# Side-chain replacements in a minibinder against a DUF1330 protein

The target is a DUF1330 domain-containing protein from Micrococcales.

Target sequence: MAAYISIDMTPHDPEAIAEYERNVQPILASYGGRVIARDEDPIIAEGRREPRLAVLIRFPDKAAFRRFYESDEYAPWKEFRLRNATEDAIVLEGPDDLAV

Starting binder: SERLRRELAELERLLRDPDAPPEEIFAQGLRAASEAGEDIGRAYRDNVQYFASMAGSPEEVREFIRLMGATLLEVLRRALQ

A model of the two together, with the target as the first chain:
């Protein structure tokens, strides 16, 4: 079962978050993570949130996500992100065959 | 994994050469990633292609490909320890 990470982010420093994304995308790939959607102007279908950046990432499974998230390679970038953005993220499970 | 170690050694050789063509680094990185796992290989290819579609210059793509390769090498060698 694939793992899908849904991210709603508000960058406090957009240039810092761009640097974060550029350096994290290679780390994601090394754990099988693929960015499948990124939107700076998502449609707000319902609710009161005003997302500034929404991202959808697919991993092969939740274990792969955990290895990435807890990795030594990601740790300094996690700290960097925490200083430069507010983020809400959840991880969902879905069918493997939905990956494009 | 003896094959994976060989693919990573070749990737490292290309990365140490400042004149190595980016397409050779990408191809070798993809071989190493794919040897580590089908999902890793697919993610490696897709993330490079996604970045290339947005990049403003060939130099940006070259730098990203080198970063992709260097990161893969670090992560996979640590995992082999």

All structures and effects described here are computed, not measured.

## Round 1: Arg42Gln and Met68Lys

Binder Arg42, on helix 3, sits near the like-charged target Arg34, while binder Met68, on helix 4, rests against target Pro26. The predicted effect is strongly negative, so the starting design remains the parent, the best design so far. No reliable binding pose emerges. Burying a charge against proline may be costly, but the two replacements are not separated.

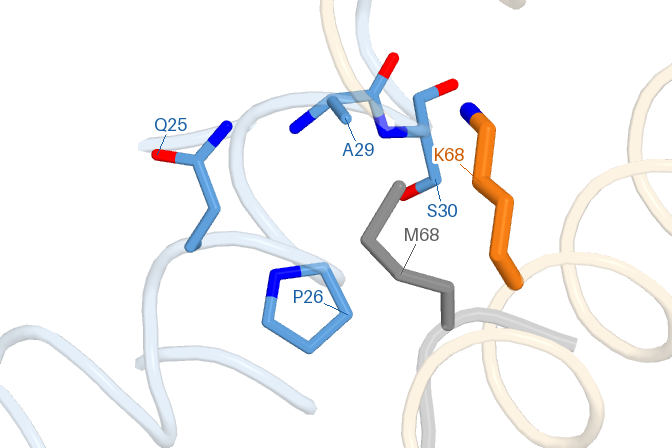
Met68Lys (old side chain gray, new orange) beside target Gln25, Pro26, Ala29 and Ser30 (blue). Here and below, any dashes link polar atoms that lie close in one sampled model; the text follows the consensus of the predictions, so the two can differ.

## Round 2: Leu67Arg and Thr71Ser

On binder helix 4, Leu67 touches target Asn23 and Pro26, and Thr71 touches target Pro26 and Ile27. The variant ranks far worse and is dropped. It cannot be placed confidently, perhaps because both replacements reduce the nonpolar cover around target Pro26.

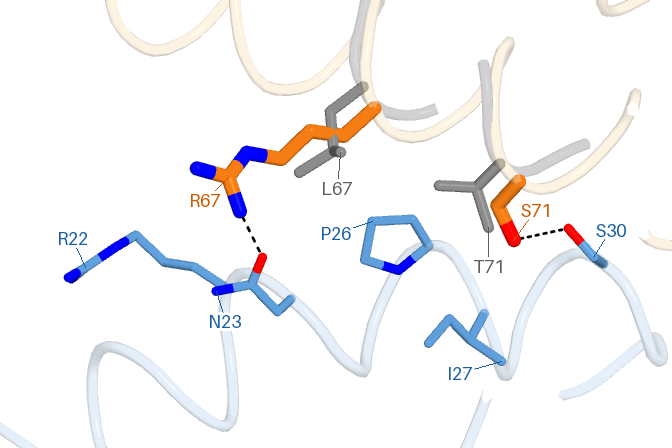
Leu67Arg and Thr71Ser near target Asn23, Pro26 and Ile27.

## Round 3: Glu2Arg and Tyr50Ile

Binder Glu2, on helix 1, has no steady target contact, and Tyr50, on helix 3, only grazes target Arg38. The pair is expected to enhance affinity and is carried forward. Binder Ile50 now packs against target Val35, and binder Met54 reaches target Arg38. Since Arg2 makes no lasting contact either, the likelier cause is the fit of compact isoleucine against valine.

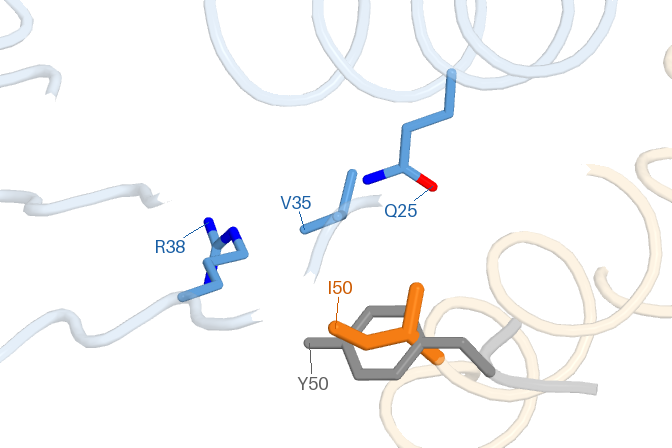
Tyr50Ile with target Gln25, Val35 and Arg38.

## Round 4: Asp39Glu and Met68Trp

Binder Asp39, on helix 3, lies against target Pro60, and binder Met68 against target Pro26. The calculation disfavors the pair, and the parent stays. Glu39 adds a salt bridge to target Arg58, and Trp68 reaches target Gln25. However, binder Phe64 loses target Gln25 and Pro26, and binder Asn47 loses its hydrogen bond to the Gln25 backbone. The bulky indole may displace its neighbors.

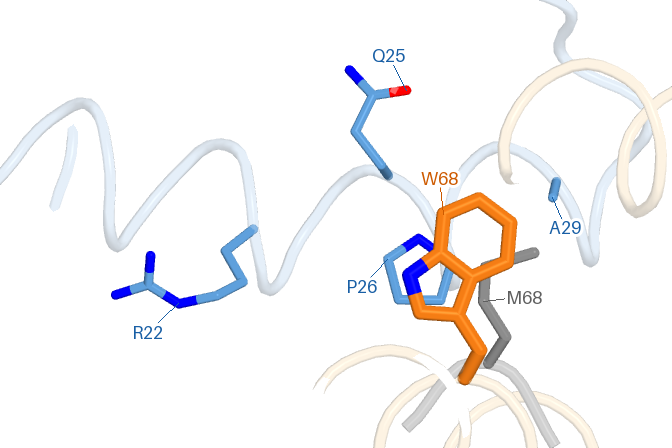
Met68Trp with target Arg22, Gln25, Pro26 and Ala29.

## Round 5: Asp39Trp and Ile40Leu

These neighbors on binder helix 3 touch target Pro60 and Ser30, respectively. Replacing them is predicted to be highly deleterious, and neither replacement is kept. With no dependable pose, the cause is uncertain, though tryptophan adds bulk and removes a negative charge near target Arg58.

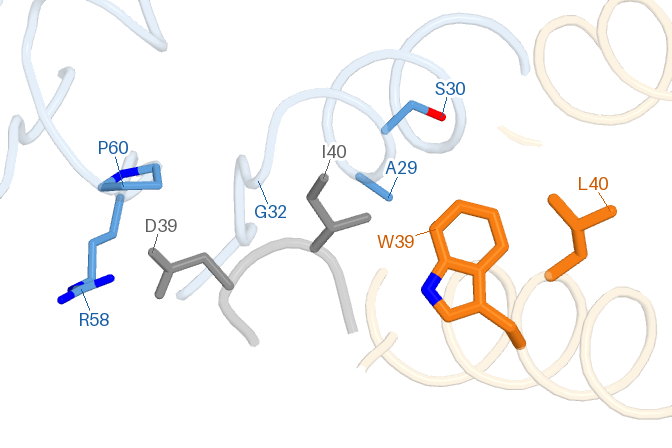
Asp39Trp and Ile40Leu, overlaid on the parent's pose, near target Ser30, Arg58 and Pro60.

## Round 6: Val75His and Arg78Lys

On binder helix 4, Val75 contacts target Ser30, Tyr31 and Glu73, and Arg78 forms a salt bridge with that glutamate. The predicted effect is positive, making this the new parent. His75 keeps the packing and adds a hydrogen bond to target Glu73, while Lys78 merely brushes target Asp72. Binder Glu74 no longer sits near target Glu73. The new bond or reduced repulsion may outweigh the lost salt bridge.

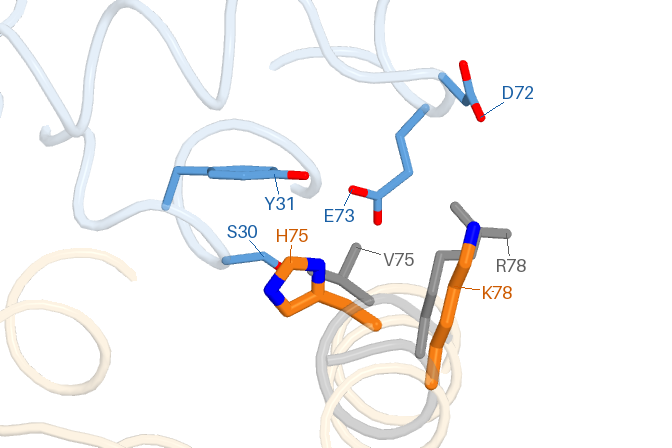
Val75His and Arg78Lys with target Ser30, Tyr31, Asp72 and Glu73.

## Round 7: Met68Phe and Glu74Leu

Binder Met68 covers target Pro26, whereas binder Glu74 now lacks a steady partner. This variant ranks far below the parent and is discarded. Phe68 spans target Gln25, Pro26 and Ala29, but binder Phe64 loses target Pro26 and binder Leu67 loses target Asn23. A rigid ring may fit less well than flexible methionine.

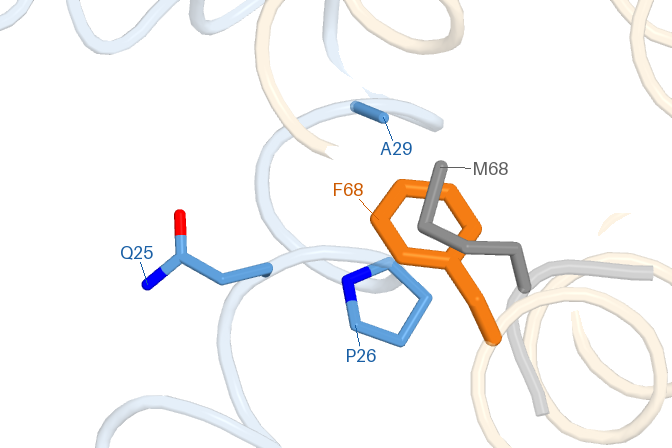
Met68Phe with target Gln25, Pro26 and Ala29.

## Round 8: Met68Phe and His75Val

Binder Met68 meets target Pro26, and binder His75 hydrogen-bonds to target Glu73. The replacements are expected to reduce affinity, so the parent stands. Val75 retains the packing without the hydrogen bond. Phe68 again spreads to target Gln25 and Ala29, while binder Phe64 and Leu67 lose target Pro26 and binder Thr71 loses target Ile27, suggesting crowding.

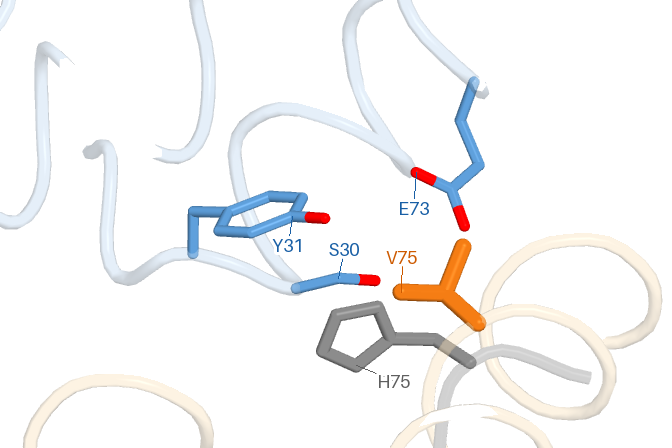
His75Val with target Ser30, Tyr31 and Glu73.

## Round 9: Leu14Ala and Met68Phe

Binder Leu14, on helix 1, has no regular target contact; binder Met68 sits on target Pro26. The calculation strongly disfavors the pair, which is set aside. Phe68 makes the same contacts as before, and binder Phe64 and Leu67 again leave that proline. Shortening Leu14 might also weaken the binder's own core.

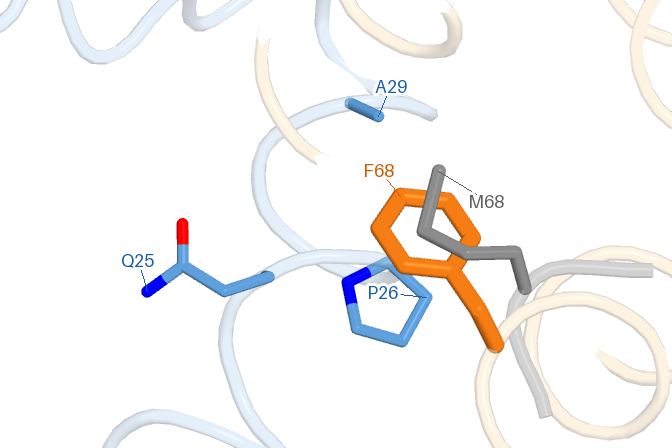
Met68Phe beside target Gln25, Pro26 and Ala29.

## Round 10: Ser34Thr and Met68Phe

Binder Ser34, on helix 2, makes no sustained target contact, and is replaced along with the methionine over target Pro26. A large loss of affinity is predicted, leaving the parent unchanged. Phe68 once more touches that proline while binder Phe64 and Leu67 lose it. Poor outcomes with varied partners implicate phenylalanine, although it is never tested alone.

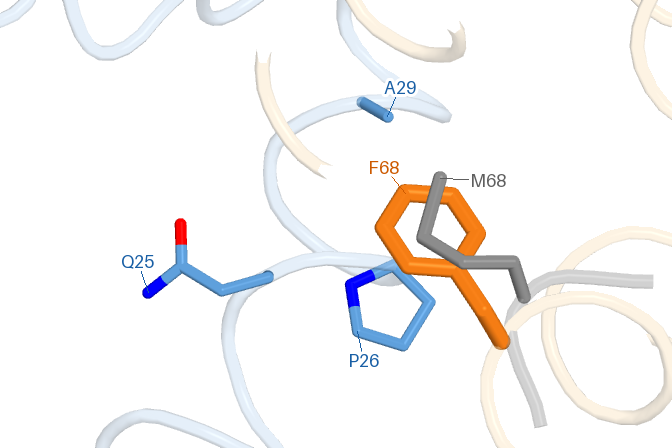
Met68Phe facing target Gln25, Pro26 and Ala29.

## Round 11: Ser53Pro and His75Val

Binder Ser53, on helix 3, has no steady target partner. Binder His75 lies against target Ser30, Tyr31 and Glu73, hydrogen-bonding to the last. The pair is predicted to be beneficial, and the variant becomes the parent.

Val75 gives up the hydrogen bond and Pro53 makes no stable contact, but binder Tyr44, Asp46 and Phe51 gain packing against target Ala29, Arg34 and Glu21, respectively. Proline may adjust how helix 3 sits. Binder Phe64 loses target Pro26 here too, so that loss alone cannot explain the Met68Phe results.

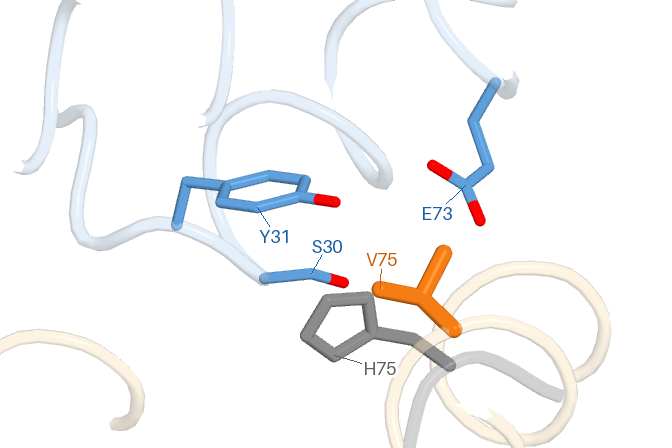
His75Val beside target Ser30, Tyr31 and Glu73.

## Round 12: Ile40Ser and Ala43Met

On binder helix 3, Ile40 touches target Ser30, and Ala43 nestles against target Ala29, Gly32 and Arg34. The predicted effect is sharply negative, and the parent is retained. No convincing pose forms. Methionine probably overfills the alanine's space, while serine offers less packing surface than isoleucine.

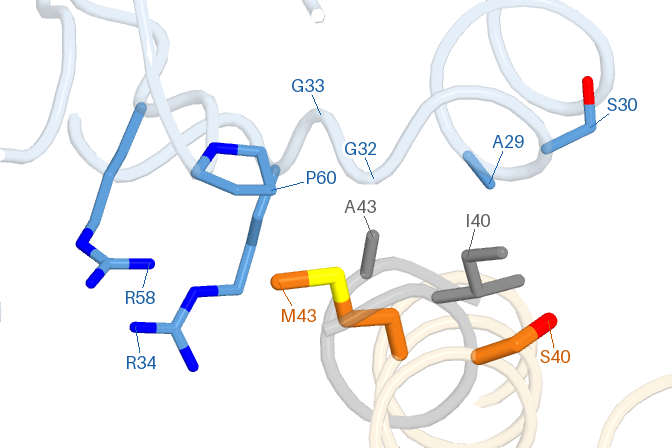
Ala43Met and Ile40Ser near target Ala29, Ser30, Gly32 and Arg34.

## Round 13: Asp39Ser and Ala43Val

In this parent, Asp39 forms a salt bridge with target Arg58 and touches target Pro60; binder Ala43 lies against target Ala29, Gly32 and Arg34. The variant ranks much worse and is dropped. Its pose is unresolved, plausibly because the charge pair is gone or even valine is too large.

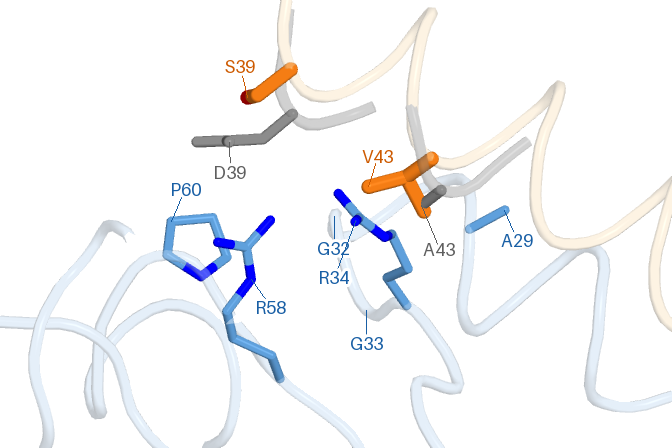
Ala43Val and Asp39Ser near target Gly32, Arg34, Arg58 and Pro60.

## Round 14: Asp39Tyr and Lys78Ser

Binder Asp39 pairs with target Arg58, and binder Lys78 now pairs with target Glu73. Affinity is expected to fall steeply, so neither replacement is adopted. The binder finds no reliable placement, which may reflect removing salt bridges from both contacting helices.

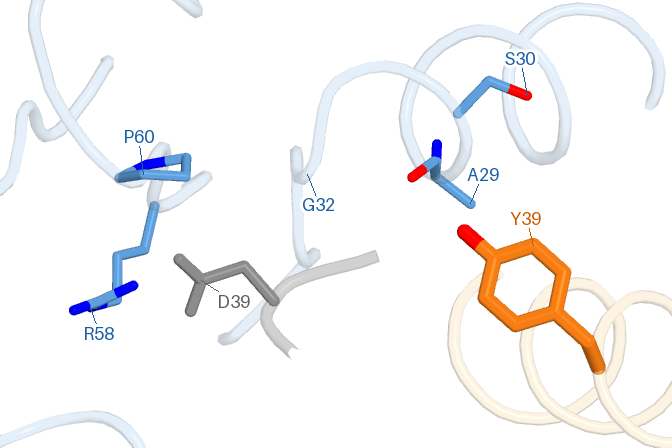
Asp39Tyr, overlaid on the parent's pose, near target Arg58 and Pro60.

## Round 15: Ile50Phe and Met54Val

On binder helix 3, Ile50 contacts target Val35 and Met54 contacts target Arg38, both strand residues. The calculation disfavors the variant, and the parent stays. Phe50 reaches target Val35, Ala37 and Arg38, but Val54 loses steady contact, and binder Ala43 and Asp46 stop packing against target Arg34. The larger ring may nudge the helix away.

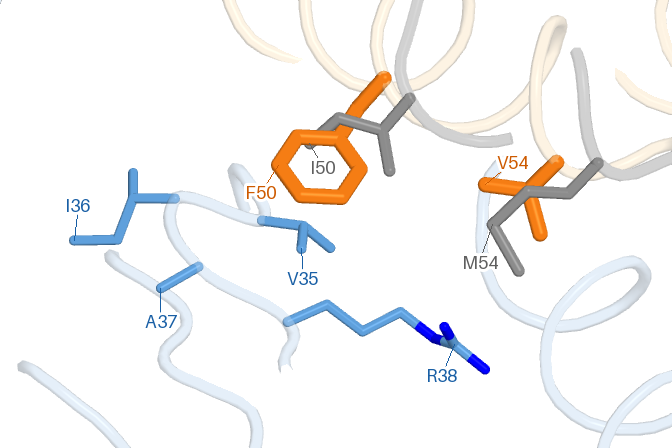
Ile50Phe and Met54Val with target Val35, Ala37 and Arg38.

## Round 16: Asp39Leu and Leu72His

Binder Asp39 engages target Arg58 and Pro60, while Leu72, on binder helix 4, touches target Ser30. The pair is predicted to be very deleterious and is not kept. No trustworthy pose results. Leucine cannot form a salt bridge, and histidine brings polarity to a packing position; either could be responsible.

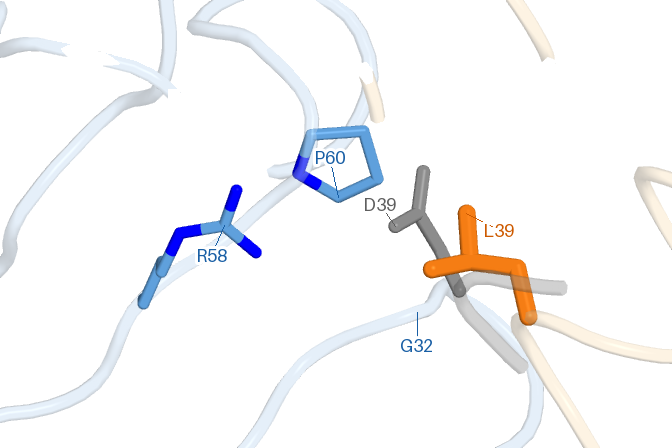
Asp39Leu with target Gly32, Arg58 and Pro60.

## Round 17: Asp46Asn and Lys78Leu

Binder Asp46, on helix 3, forms a salt bridge with target Arg34, as binder Lys78 does with target Glu73. The predicted effect is large and negative, so the parent remains. The pose is uncertain. Asparagine nearly preserves aspartate's shape, which suggests that lost charge matters, though Lys78Leu could account for the result.

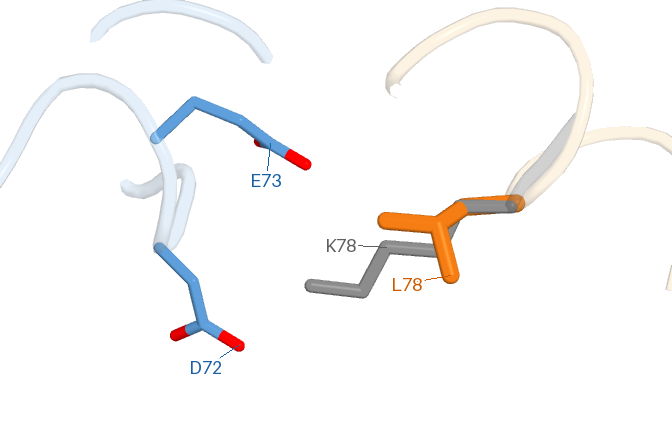
Lys78Leu, overlaid on the parent's pose, near target Asp72 and Glu73.

## Round 18: Phe64His and Thr71Ile

On binder helix 4, Phe64 rests against target Arg22 and Gln25, and Thr71 against target Pro26. The variant ranks far worse and is rejected. His64 keeps target Arg22 and hydrogen-bonds to target Gln25, Ile71 adds target Ile27, and binder Met68 loses target Gln25. These contacts do not readily explain so large a decline.

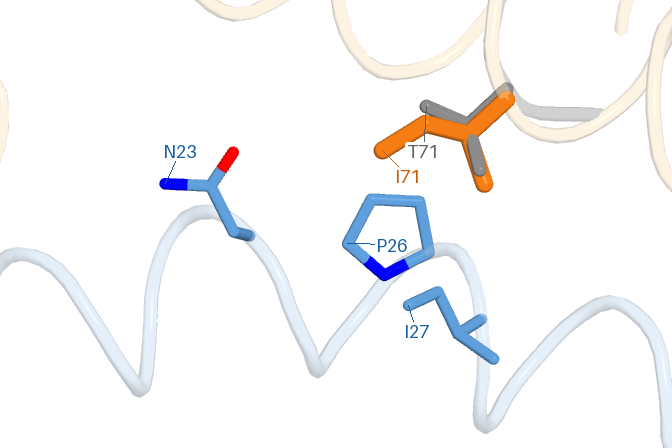
Thr71Ile with target Asn23, Pro26 and Ile27.

## The final design and what the target prefers

The best design is the parent from round 11, which ranks far better than the start and has a confidently predicted interface. It carries Glu2Arg, Tyr50Ile, Ser53Pro and Arg78Lys.

Final binder: SRRLRRELAELERLLRDPDAPPEEIFAQGLRAASEAGEDIGRAYRDNVQIFAPMAGSPEEVREFIRLMGATLLEVLRKALQ

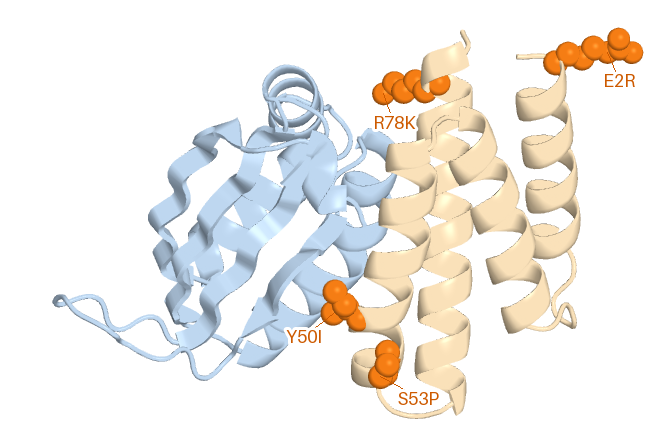
The final complex, with the target pale blue, the binder pale orange and side chains that differ from the start as orange spheres.

Because every round pairs two replacements, preferences at single positions are inferences. On binder helix 3, the predictions favor acidic residues at 39 and 46, facing target Arg58 and Arg34, and a small alanine at 43 against target Gly32. They also favor nonpolar Ile40, Ile50 and Met54 against target Ser30, Val35 and Arg38, respectively, with binder Pro53 possibly helping indirectly.

On binder helix 4, the predictions favor Phe64, Leu67, flexible Met68, Thr71 and Leu72 along the target helix around Pro26. A basic residue at 78 suits target Glu73, and both valine and histidine at 75 appear in favored designs.

The calculations argue against aromatic or charged residues at binder position 68, extra bulk at 43, polar replacements in the nonpolar packing, and neutralizing the salt-bridging residues. A larger side chain that gains contacts at its neighbors' expense tends to rank worse.